Nanobody variants against a MIP18 family-like protein

The target was a MIP18 family-like domain-containing protein from Gemmatimonadota: MTVTEKDIRDALKSVEDPELNLDLVVLGLIYDIEVNGADVHVVMSLTSPMCPVGDQLVREAKRAISEVDGVERCEVDLTFDPPWTPERIAPLIRSSLGL

The starting binder was a 126-residue nanobody: EVQLVESGGGLVQPGGSLRLSCAASGFTFKGNSIIHWVRRAPGKGEELVARLIIFFGATYYADSVKGRFTISADISKNTAYLQMNSLRVEDTAVYYCARNTIASIWKTFLLIPDHWGQGTLVTVSS

This is the structural model for those sequences.
Amino acid sequence: MTVTEKDIRDALKSVEDPELNLDLVVLGLIYDIEVNGADVHVVMSLTSPMCPVGDQLVREAKRAISEVDGVERCEVDLTFDPPWTPERIAPLIRSSLGL
Amino acid sequence: EVQLVESGGGLVQPGGSLRLSCAASGFTFKGNSIIHWVRRAPGKGEELVARLIIFFGATYYADSVKGRFTISADISKNTAYLQMNSLRVEDTAVYYCARNTIASIWKTFLLIPDHWGQGTLVTVSS
Repeated sequence: MTVTEKDIRDALKSVEDPELNLDLVVLGLIYDIEVNGADVHVVMSLTSPMCPVGDQLVREAKRAISEVDGVERCEVDLTFDPPWTPERIAPLIRSSLGL
Repeated sequence: EVQLVESGGGLVQPGGSLRLSCAASGFTFKGNSIIHWVRRAPGKGEELVARLIIFFGATYYADSVKGRFTISADISKNTAYLQMNSLRVEDTAVYYCARNTIASIWKTFLLIPDHWGQGTLVTVSS
């Protein structure tokens, strides 16, 4: 069974920011996905370093990735470099909001 | 049951001020909320007056009200506001509060309210 970046990205769509009710992918919070066989490494951010549910979101991301068939090991690193901005939101959503 | 209830309308002279309130019940205004004030004047269609996206603090105002009206929200009171200053006869209308969420536009890419209030009448007249 071959794990793809698309499989990981699709799994991460099940994880939503509870304040905005948009998934991590739409929000542009997923900075990088590396897949090496059964090993997955994701770099993600949050809408603010002060996000009170940040640890929960990281745990939910790890769980969603680990449930993908073929994934044996998963690392999720949190970064704020570069800081997240609304410009990272999916273009059609961002445009609809006038951002 | 989800409700939006407008208040603060009434009769006011030109140049006067009114503050409209929109109290929400059955749900809570949150960062993902998008609040709209829409008015319908006699003999005219609906006009979007103001919009607020709470999380971003992003506002829109119709050119006809820009500089005179201010939209705001107080999450702790679950209430949105429209401060209307320097009122003109042309501002006479029924004012409606409406809302949707940021997530609701993911499928349609349109800012279509999913809940509307019943409206409050503002009459600007000598």

The site combined a target loop running from Pro18 to Asp23 with a largely hydrophobic, partly helical surface between Trp84 and Leu99. The nanobody's CDR1 met that loop through Asn32, while CDR2 (Ile53, Phe55, Phe56) and CDR3 (Ile102, Ala103, Ile105, Trp106, Phe109) each reached both regions. Numbering is sequential along each chain and follows no antibody scheme. All structures and binding outcomes here were computed, with nothing measured at the bench.

Candidate 1. The W106V+F109G variant's predicted affinity for the target decreased. Binder Trp106 had rested against target Val26 and Ile93, and binder Phe109 against target Leu92 and Ile93. Removing both rings probably cost too much hydrophobic contact, though the variant had no reliable pose to confirm it.

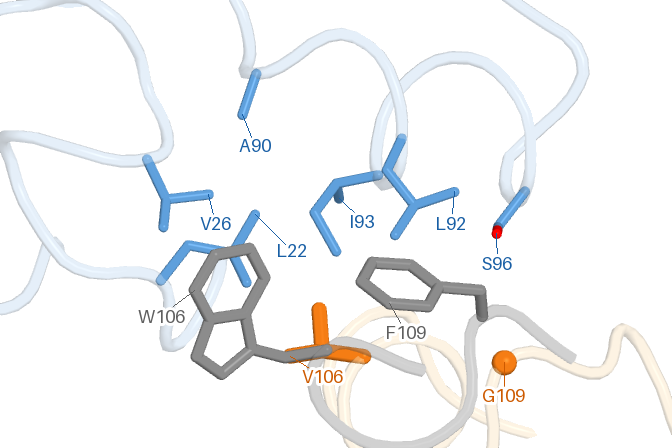
W106V+F109G, with old side chains in gray, new ones in orange and target residues, including Val26, Leu92 and Ile93, in blue. In every panel, a dashed line is a polar contact in that particular model; a bond that most other predictions lack is treated as absent in the text.

Candidate 2. In the G31Y+F109I variant, modelled recognition of the target was poorer. Binder Gly31, which only grazed target Glu19, became a bulky aromatic, while the ring beside target Leu92 and Ile93 became a smaller, branched side chain. The complex was too uncertain to show which mattered.

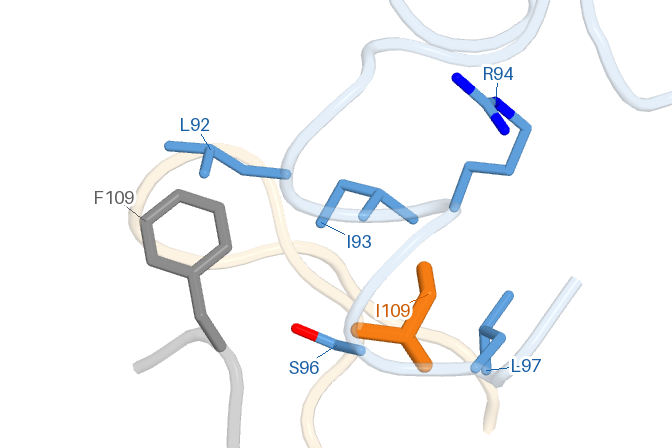
F109I near target Leu92, Ile93 and Ser96, with the variant laid onto the earlier design's pose.

Candidate 3. I105V+F109G seemed to enhance predicted affinity, and this became the best design so far. Binder Val105 kept isoleucine's contact with target Leu97 and added Ser96. Binder Gly109 lost the ring's packing but retained the backbone hydrogen bond to target Ser96, and binder Phe55 picked up target Trp84. Smaller side chains may have let the interface settle differently, but neither change was tested alone.

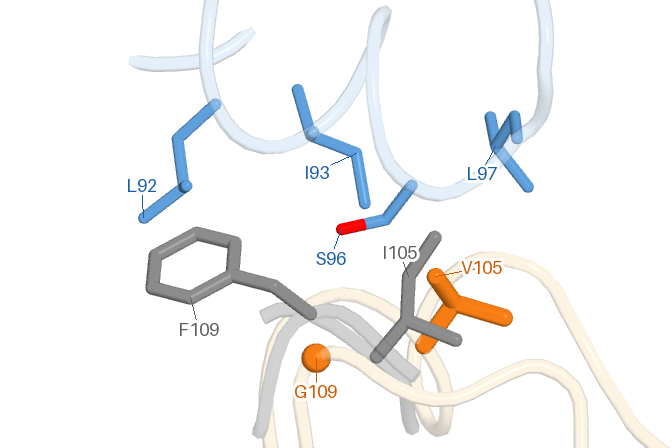
I105V+F109G beside target Leu92, Ile93, Ser96 and Leu97.

Candidate 4. With N32H+L111Y, the binder was expected to bind much less tightly than the best design so far. Binder Asn32 had touched target Leu20 and hydrogen-bonded to Asn21, while binder Leu111 lay at the fringe of target Ser96 and Leu97. Either new ring may have been hard to accommodate, and no dependable pose emerged.

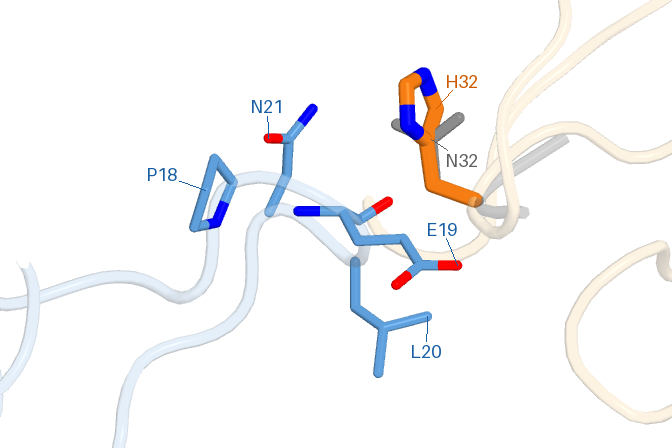
N32H beside target Pro18, Glu19, Leu20 and Asn21.

Candidate 5. Swapping in N32F+L111N gave a weaker predicted binder. Binder Phe32 lay against target Glu19, Leu20 and Asn21 and made a backbone hydrogen bond with Glu19, but lacked asparagine's bond to Asn21. Binder position 111 stayed peripheral, and Phe55 lost target Trp84. The extra packing apparently did not repay the losses.

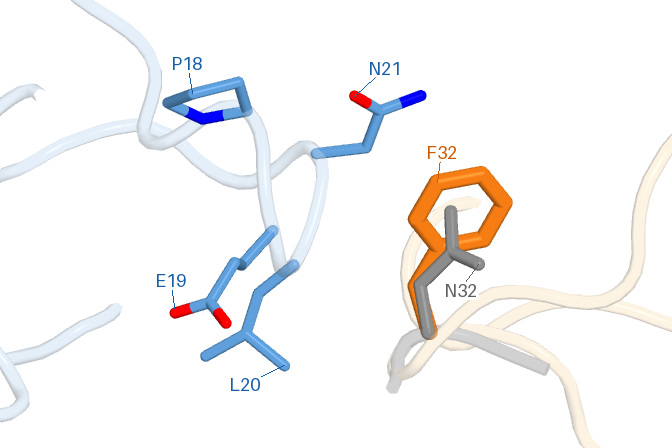
N32F with target residues Pro18 through Asn21.

Candidate 6. I102L+G109F counted as a predicted upgrade to binding and was carried forward. Binder Leu102 reached target Leu20 as well as the Leu22 and Leu97 that isoleucine had touched. The restored binder Phe109 covered target Leu92 and kept the backbone bond to Ser96. Together these hydrophobic gains plausibly outweighed two lost contacts, binder Ala103 with target Asn21 and binder Val105 with target Ser96.

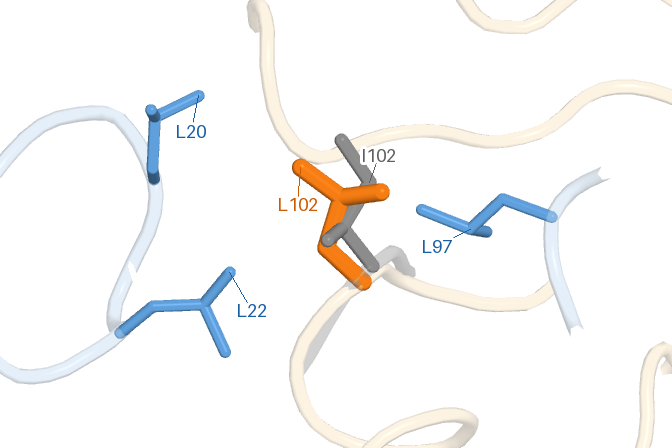
I102L among target Leu20, Leu22 and Leu97.

Candidate 7. The F55Y+A103S variant's computed affinity fell sharply. Binder Tyr55 kept phenylalanine's contacts with target Glu19, Leu20 and Thr47 and added a hydrogen bond to Thr47, but lost Trp84. Binder Ser103 made fuller contact with target Asn21 than alanine had. These contacts hardly explain so large a drop, though stripping water from the new hydroxyls could have been costly.

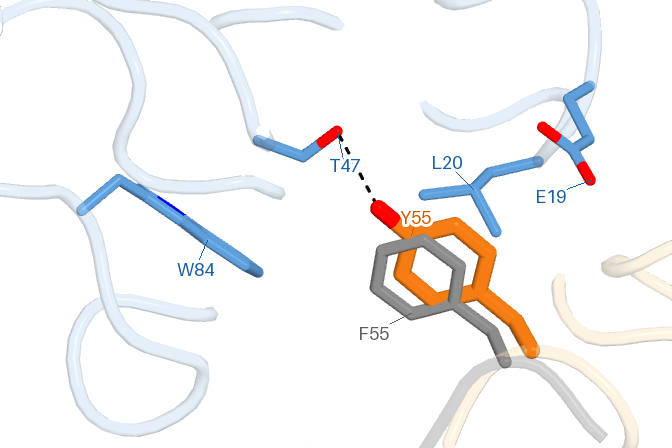
F55Y near target Glu19, Leu20, Thr47 and Trp84.

Candidate 8. In the I53F variant, predicted recognition was far poorer. Binder Ile53 had sat against target Leu97, and with phenylalanine there the nanobody could not be placed with confidence. Both side chains are hydrophobic, so size or shape was the likely problem.

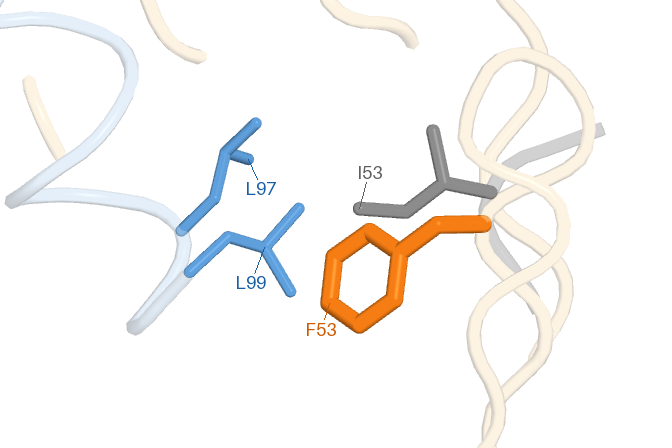
I53F beside target Leu97 and Leu99.

Candidate 9. L111Y appeared to diminish modelled affinity greatly. Binder Leu111 by now leaned on target Leu97. Tyrosine preserved that contact and hydrogen-bonded to the backbone of target Ser96, but binder Phe109 lost its own backbone bond to that serine. The new bond may have come at the price of a more useful one.

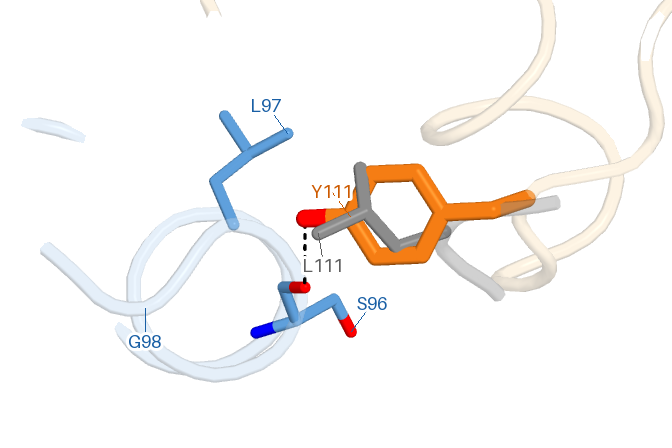
L111Y next to target Ser96, Leu97 and Gly98.

Candidate 10. With G31S+L102I, the nanobody was expected to bind less tightly. Binder Ser31 gained packing and a hydrogen bond with target Glu19, which glycine had only brushed. Binder Ile102 gave up target Leu20, while the contacts lost in candidate 6 returned. This fitted a preference for leucine at 102, although the serine might also have been responsible.

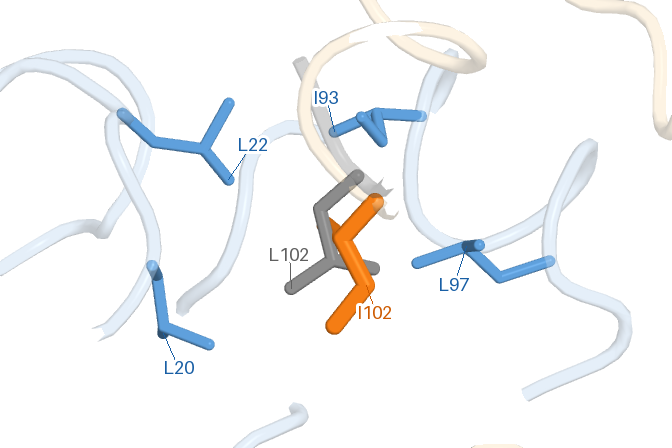
L102I among target Leu20, Leu22, Ile93 and Leu97.

Candidate 11. Putting in I34L+F55L left a weaker binder in the prediction. Binder position 34 remained marginal to target Leu97. Binder Leu55 kept target Leu20 and Trp84 but traded Glu19 and Thr47 for Pro86. Although binder Phe56 gained target Arg94 and Leu97, binder Leu102 lost target Leu20 and binder Phe109 lost its bond to target Ser96, suggesting an unhelpful shift across the interface.

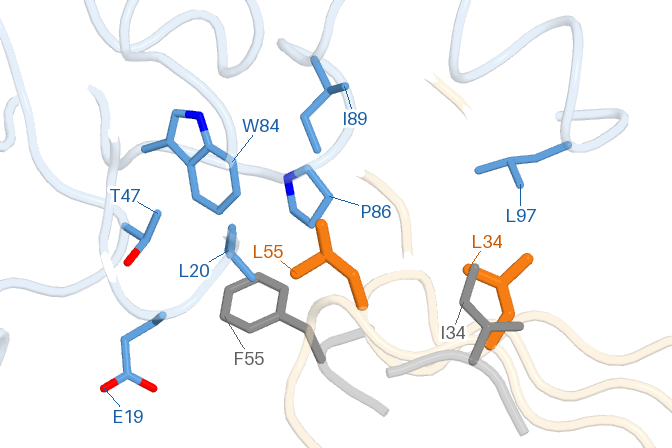
I34L+F55L with target residues including Glu19, Leu20, Trp84, Pro86 and Leu97.

Candidate 12. A103E amounted to an upgrade in computed binding and became the best design so far. Where alanine had scarcely reached target Asn21, binder Glu103 lay against it and formed a hydrogen bond. Binder Lys30 also gained a bond to target Asn21 and contact with Glu19, while binder Asn32 exchanged its bond to target Asn21 for a backbone pairing with Glu19. The longer, charged side chain seems to have organized a polar network around this loop.

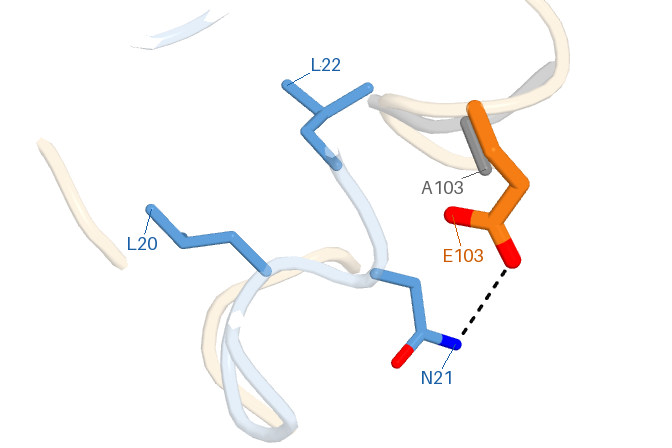
A103E beside target Leu20, Asn21 and Leu22.

Candidate 13. The F56Y variant's predicted affinity decreased steeply. Binder Phe56 had nestled among target Pro86, Ile89 and Leu99, and tyrosine exchanged Ile89 for Leu97. Binder Lys30 also lost its hold on target Pro18, Glu19 and Asn21. A hydroxyl probably suited this nonpolar patch poorly enough to disturb contacts elsewhere.

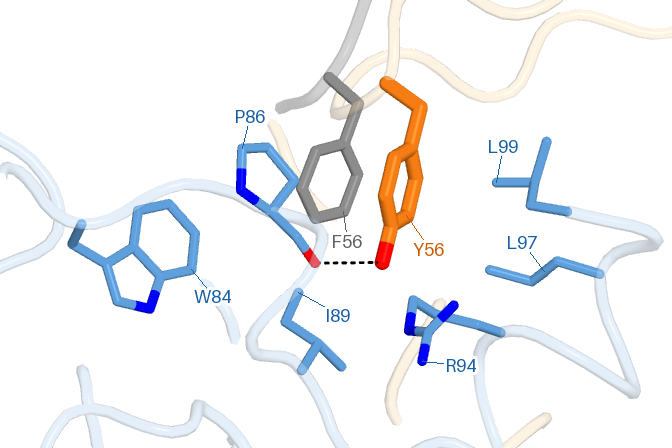
F56Y with target residues including Pro86, Ile89, Leu97 and Leu99.

Candidate 14. In the G31Y+W106M variant, computed recognition was much poorer. Binder Trp106 had spanned target Leu22, Val26 and Ile93, a breadth that slender methionine might not match. Tyrosine at binder position 31 could also have crowded target Glu19 and Leu20. With no trustworthy pose, both explanations stayed open.

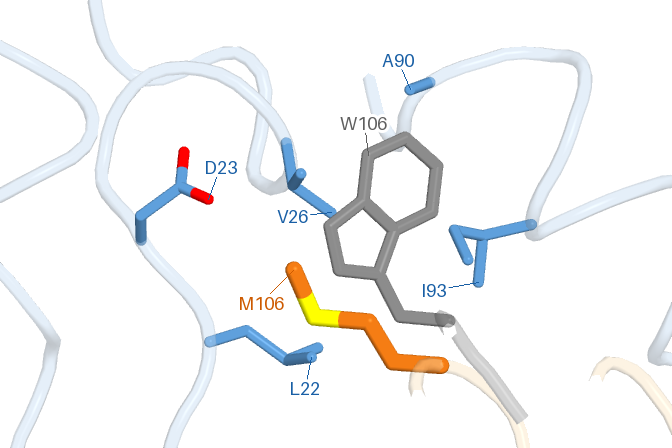
W106M near target Leu22, Val26 and Ile93.

Candidate 15. K30W seemed to cut predicted affinity severely. Binder Lys30 had hydrogen-bonded to target Asn21 and the Pro18 backbone while lying along Glu19, whereas tryptophan found no lasting contact. Binder Asn32 lost its backbone bond with target Glu19, Phe55 its packing on that residue, and Leu102 its contact with target Leu20. The flexible, positively charged lysine likely helped secure the whole loop.

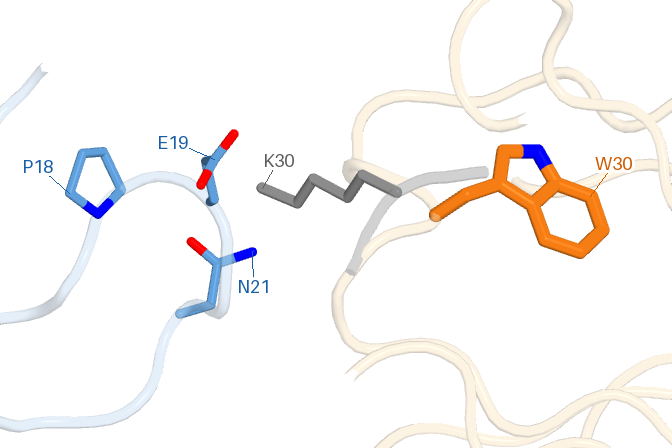
K30W with target Pro18, Glu19 and Asn21.

Candidate 16. With N32M+L111Q, binding was expected to be far looser. The pair put a greasy side chain where binder Asn32 had met target Glu19 and Leu20, and a polar one where binder Leu111 had met target Leu97. Either could have been a mismatch, but the modelled placement was too doubtful to tell.

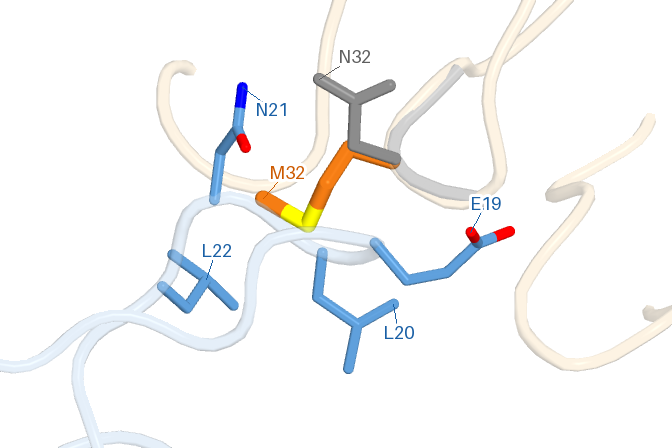
N32M near target Glu19 through Leu22, with the variant laid onto the earlier design's pose.

Candidate 17. Swapping in N32V+F55Y produced a much weaker predicted binder. Binder Asn32 and Phe55 had both engaged target Glu19 and Leu20, and their replacements yielded no convincing pose. Tyr55 had now appeared in two large declines, each time with another change, so it was only a suspect.

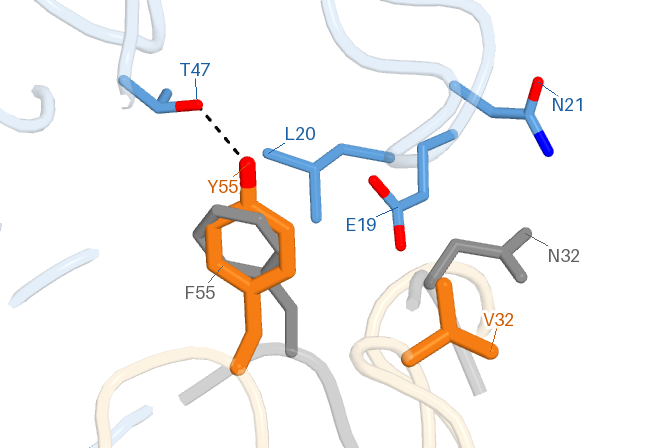
N32V+F55Y beside target Glu19, Leu20, Asn21 and Thr47.

Candidate 18. F109G+L111P was a major downgrade to modelled binding. Binder Gly109 kept the backbone bond to target Ser96 but shed Leu92 and Ile93, and binder Pro111 hardly reached target Leu97. Binder Lys30 also lost its bond to target Asn21. New contacts, from binder Ile34 to target Leu97 and binder Trp106 to target Ala90 and Leu92, evidently fell short. Since Gly109 had been part of a gain in candidate 3, the rigid proline or the altered surroundings may have mattered.

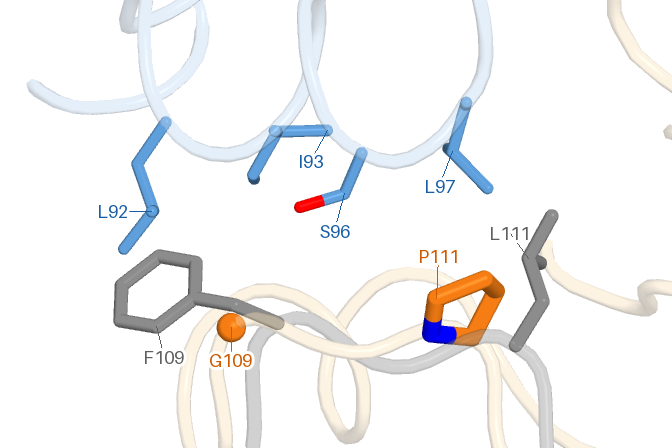
F109G+L111P alongside target Leu92, Ile93, Ser96 and Leu97.

Candidate 19. The E103H variant's predicted affinity dropped a long way. Binder Glu103 had touched and hydrogen-bonded to target Asn21, and the histidine version had no reliable placement. A ring without the negative charge presumably could not support the same polar network.

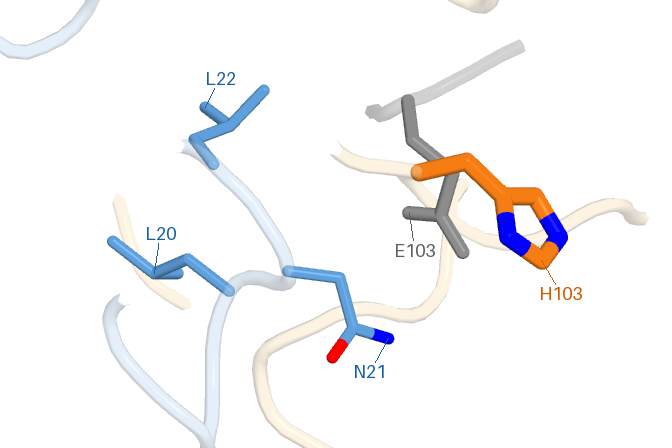
E103H next to target Leu20, Asn21 and Leu22.

The best design overall was candidate 12, which differed from the start by I102L+A103E+I105V. It had a confidently modelled interface and far better predicted binding than the starting nanobody.

Its sequence was: EVQLVESGGGLVQPGGSLRLSCAASGFTFKGNSIIHWVRRAPGKGEELVARLIIFFGATYYADSVKGRFTISADISKNTAYLQMNSLRVEDTAVYYCARNTLESVWKTFLLIPDHWGQGTLVTVSS

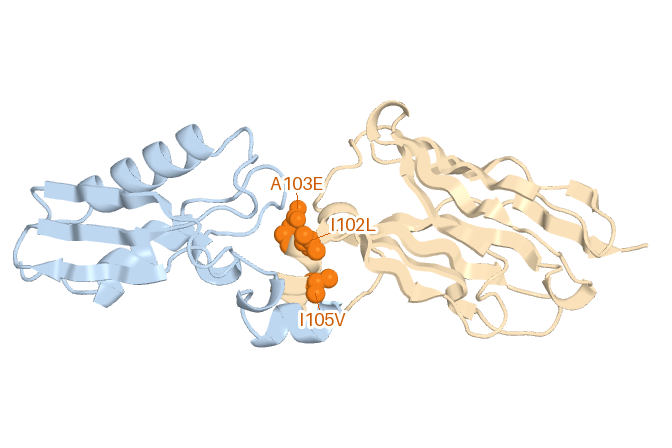
The whole final complex, with the target in pale blue, the binder in pale orange and the side chains of I102L+A103E+I105V as orange spheres.

Against this target, the predictions favored polar partners for the loop around Asn21 and closely fitted hydrophobic side chains elsewhere. The polar partners were binder Lys30 and Glu103, both long enough to hydrogen-bond to target Asn21, with the compact binder Asn32 pairing with the backbone of target Glu19. Around target Leu97, they favored the binder's aliphatic Ile53, Leu102, Val105 and Leu111. Binder Phe55, Phe56, Trp106 and Phe109 covered the flanking surfaces with aromatic rings, although the evidence at 32, 55, 102, 105, 106 and 109 came only from paired changes.

The predictions argued against rings at binder positions 30, 53, 103 and 111, and against adding a hydroxyl to Phe56 or, less certainly, Phe55. They also gave little reason to pursue a new hydrogen bond at the expense of existing packing or of the backbone bond from binder position 109 to target Ser96.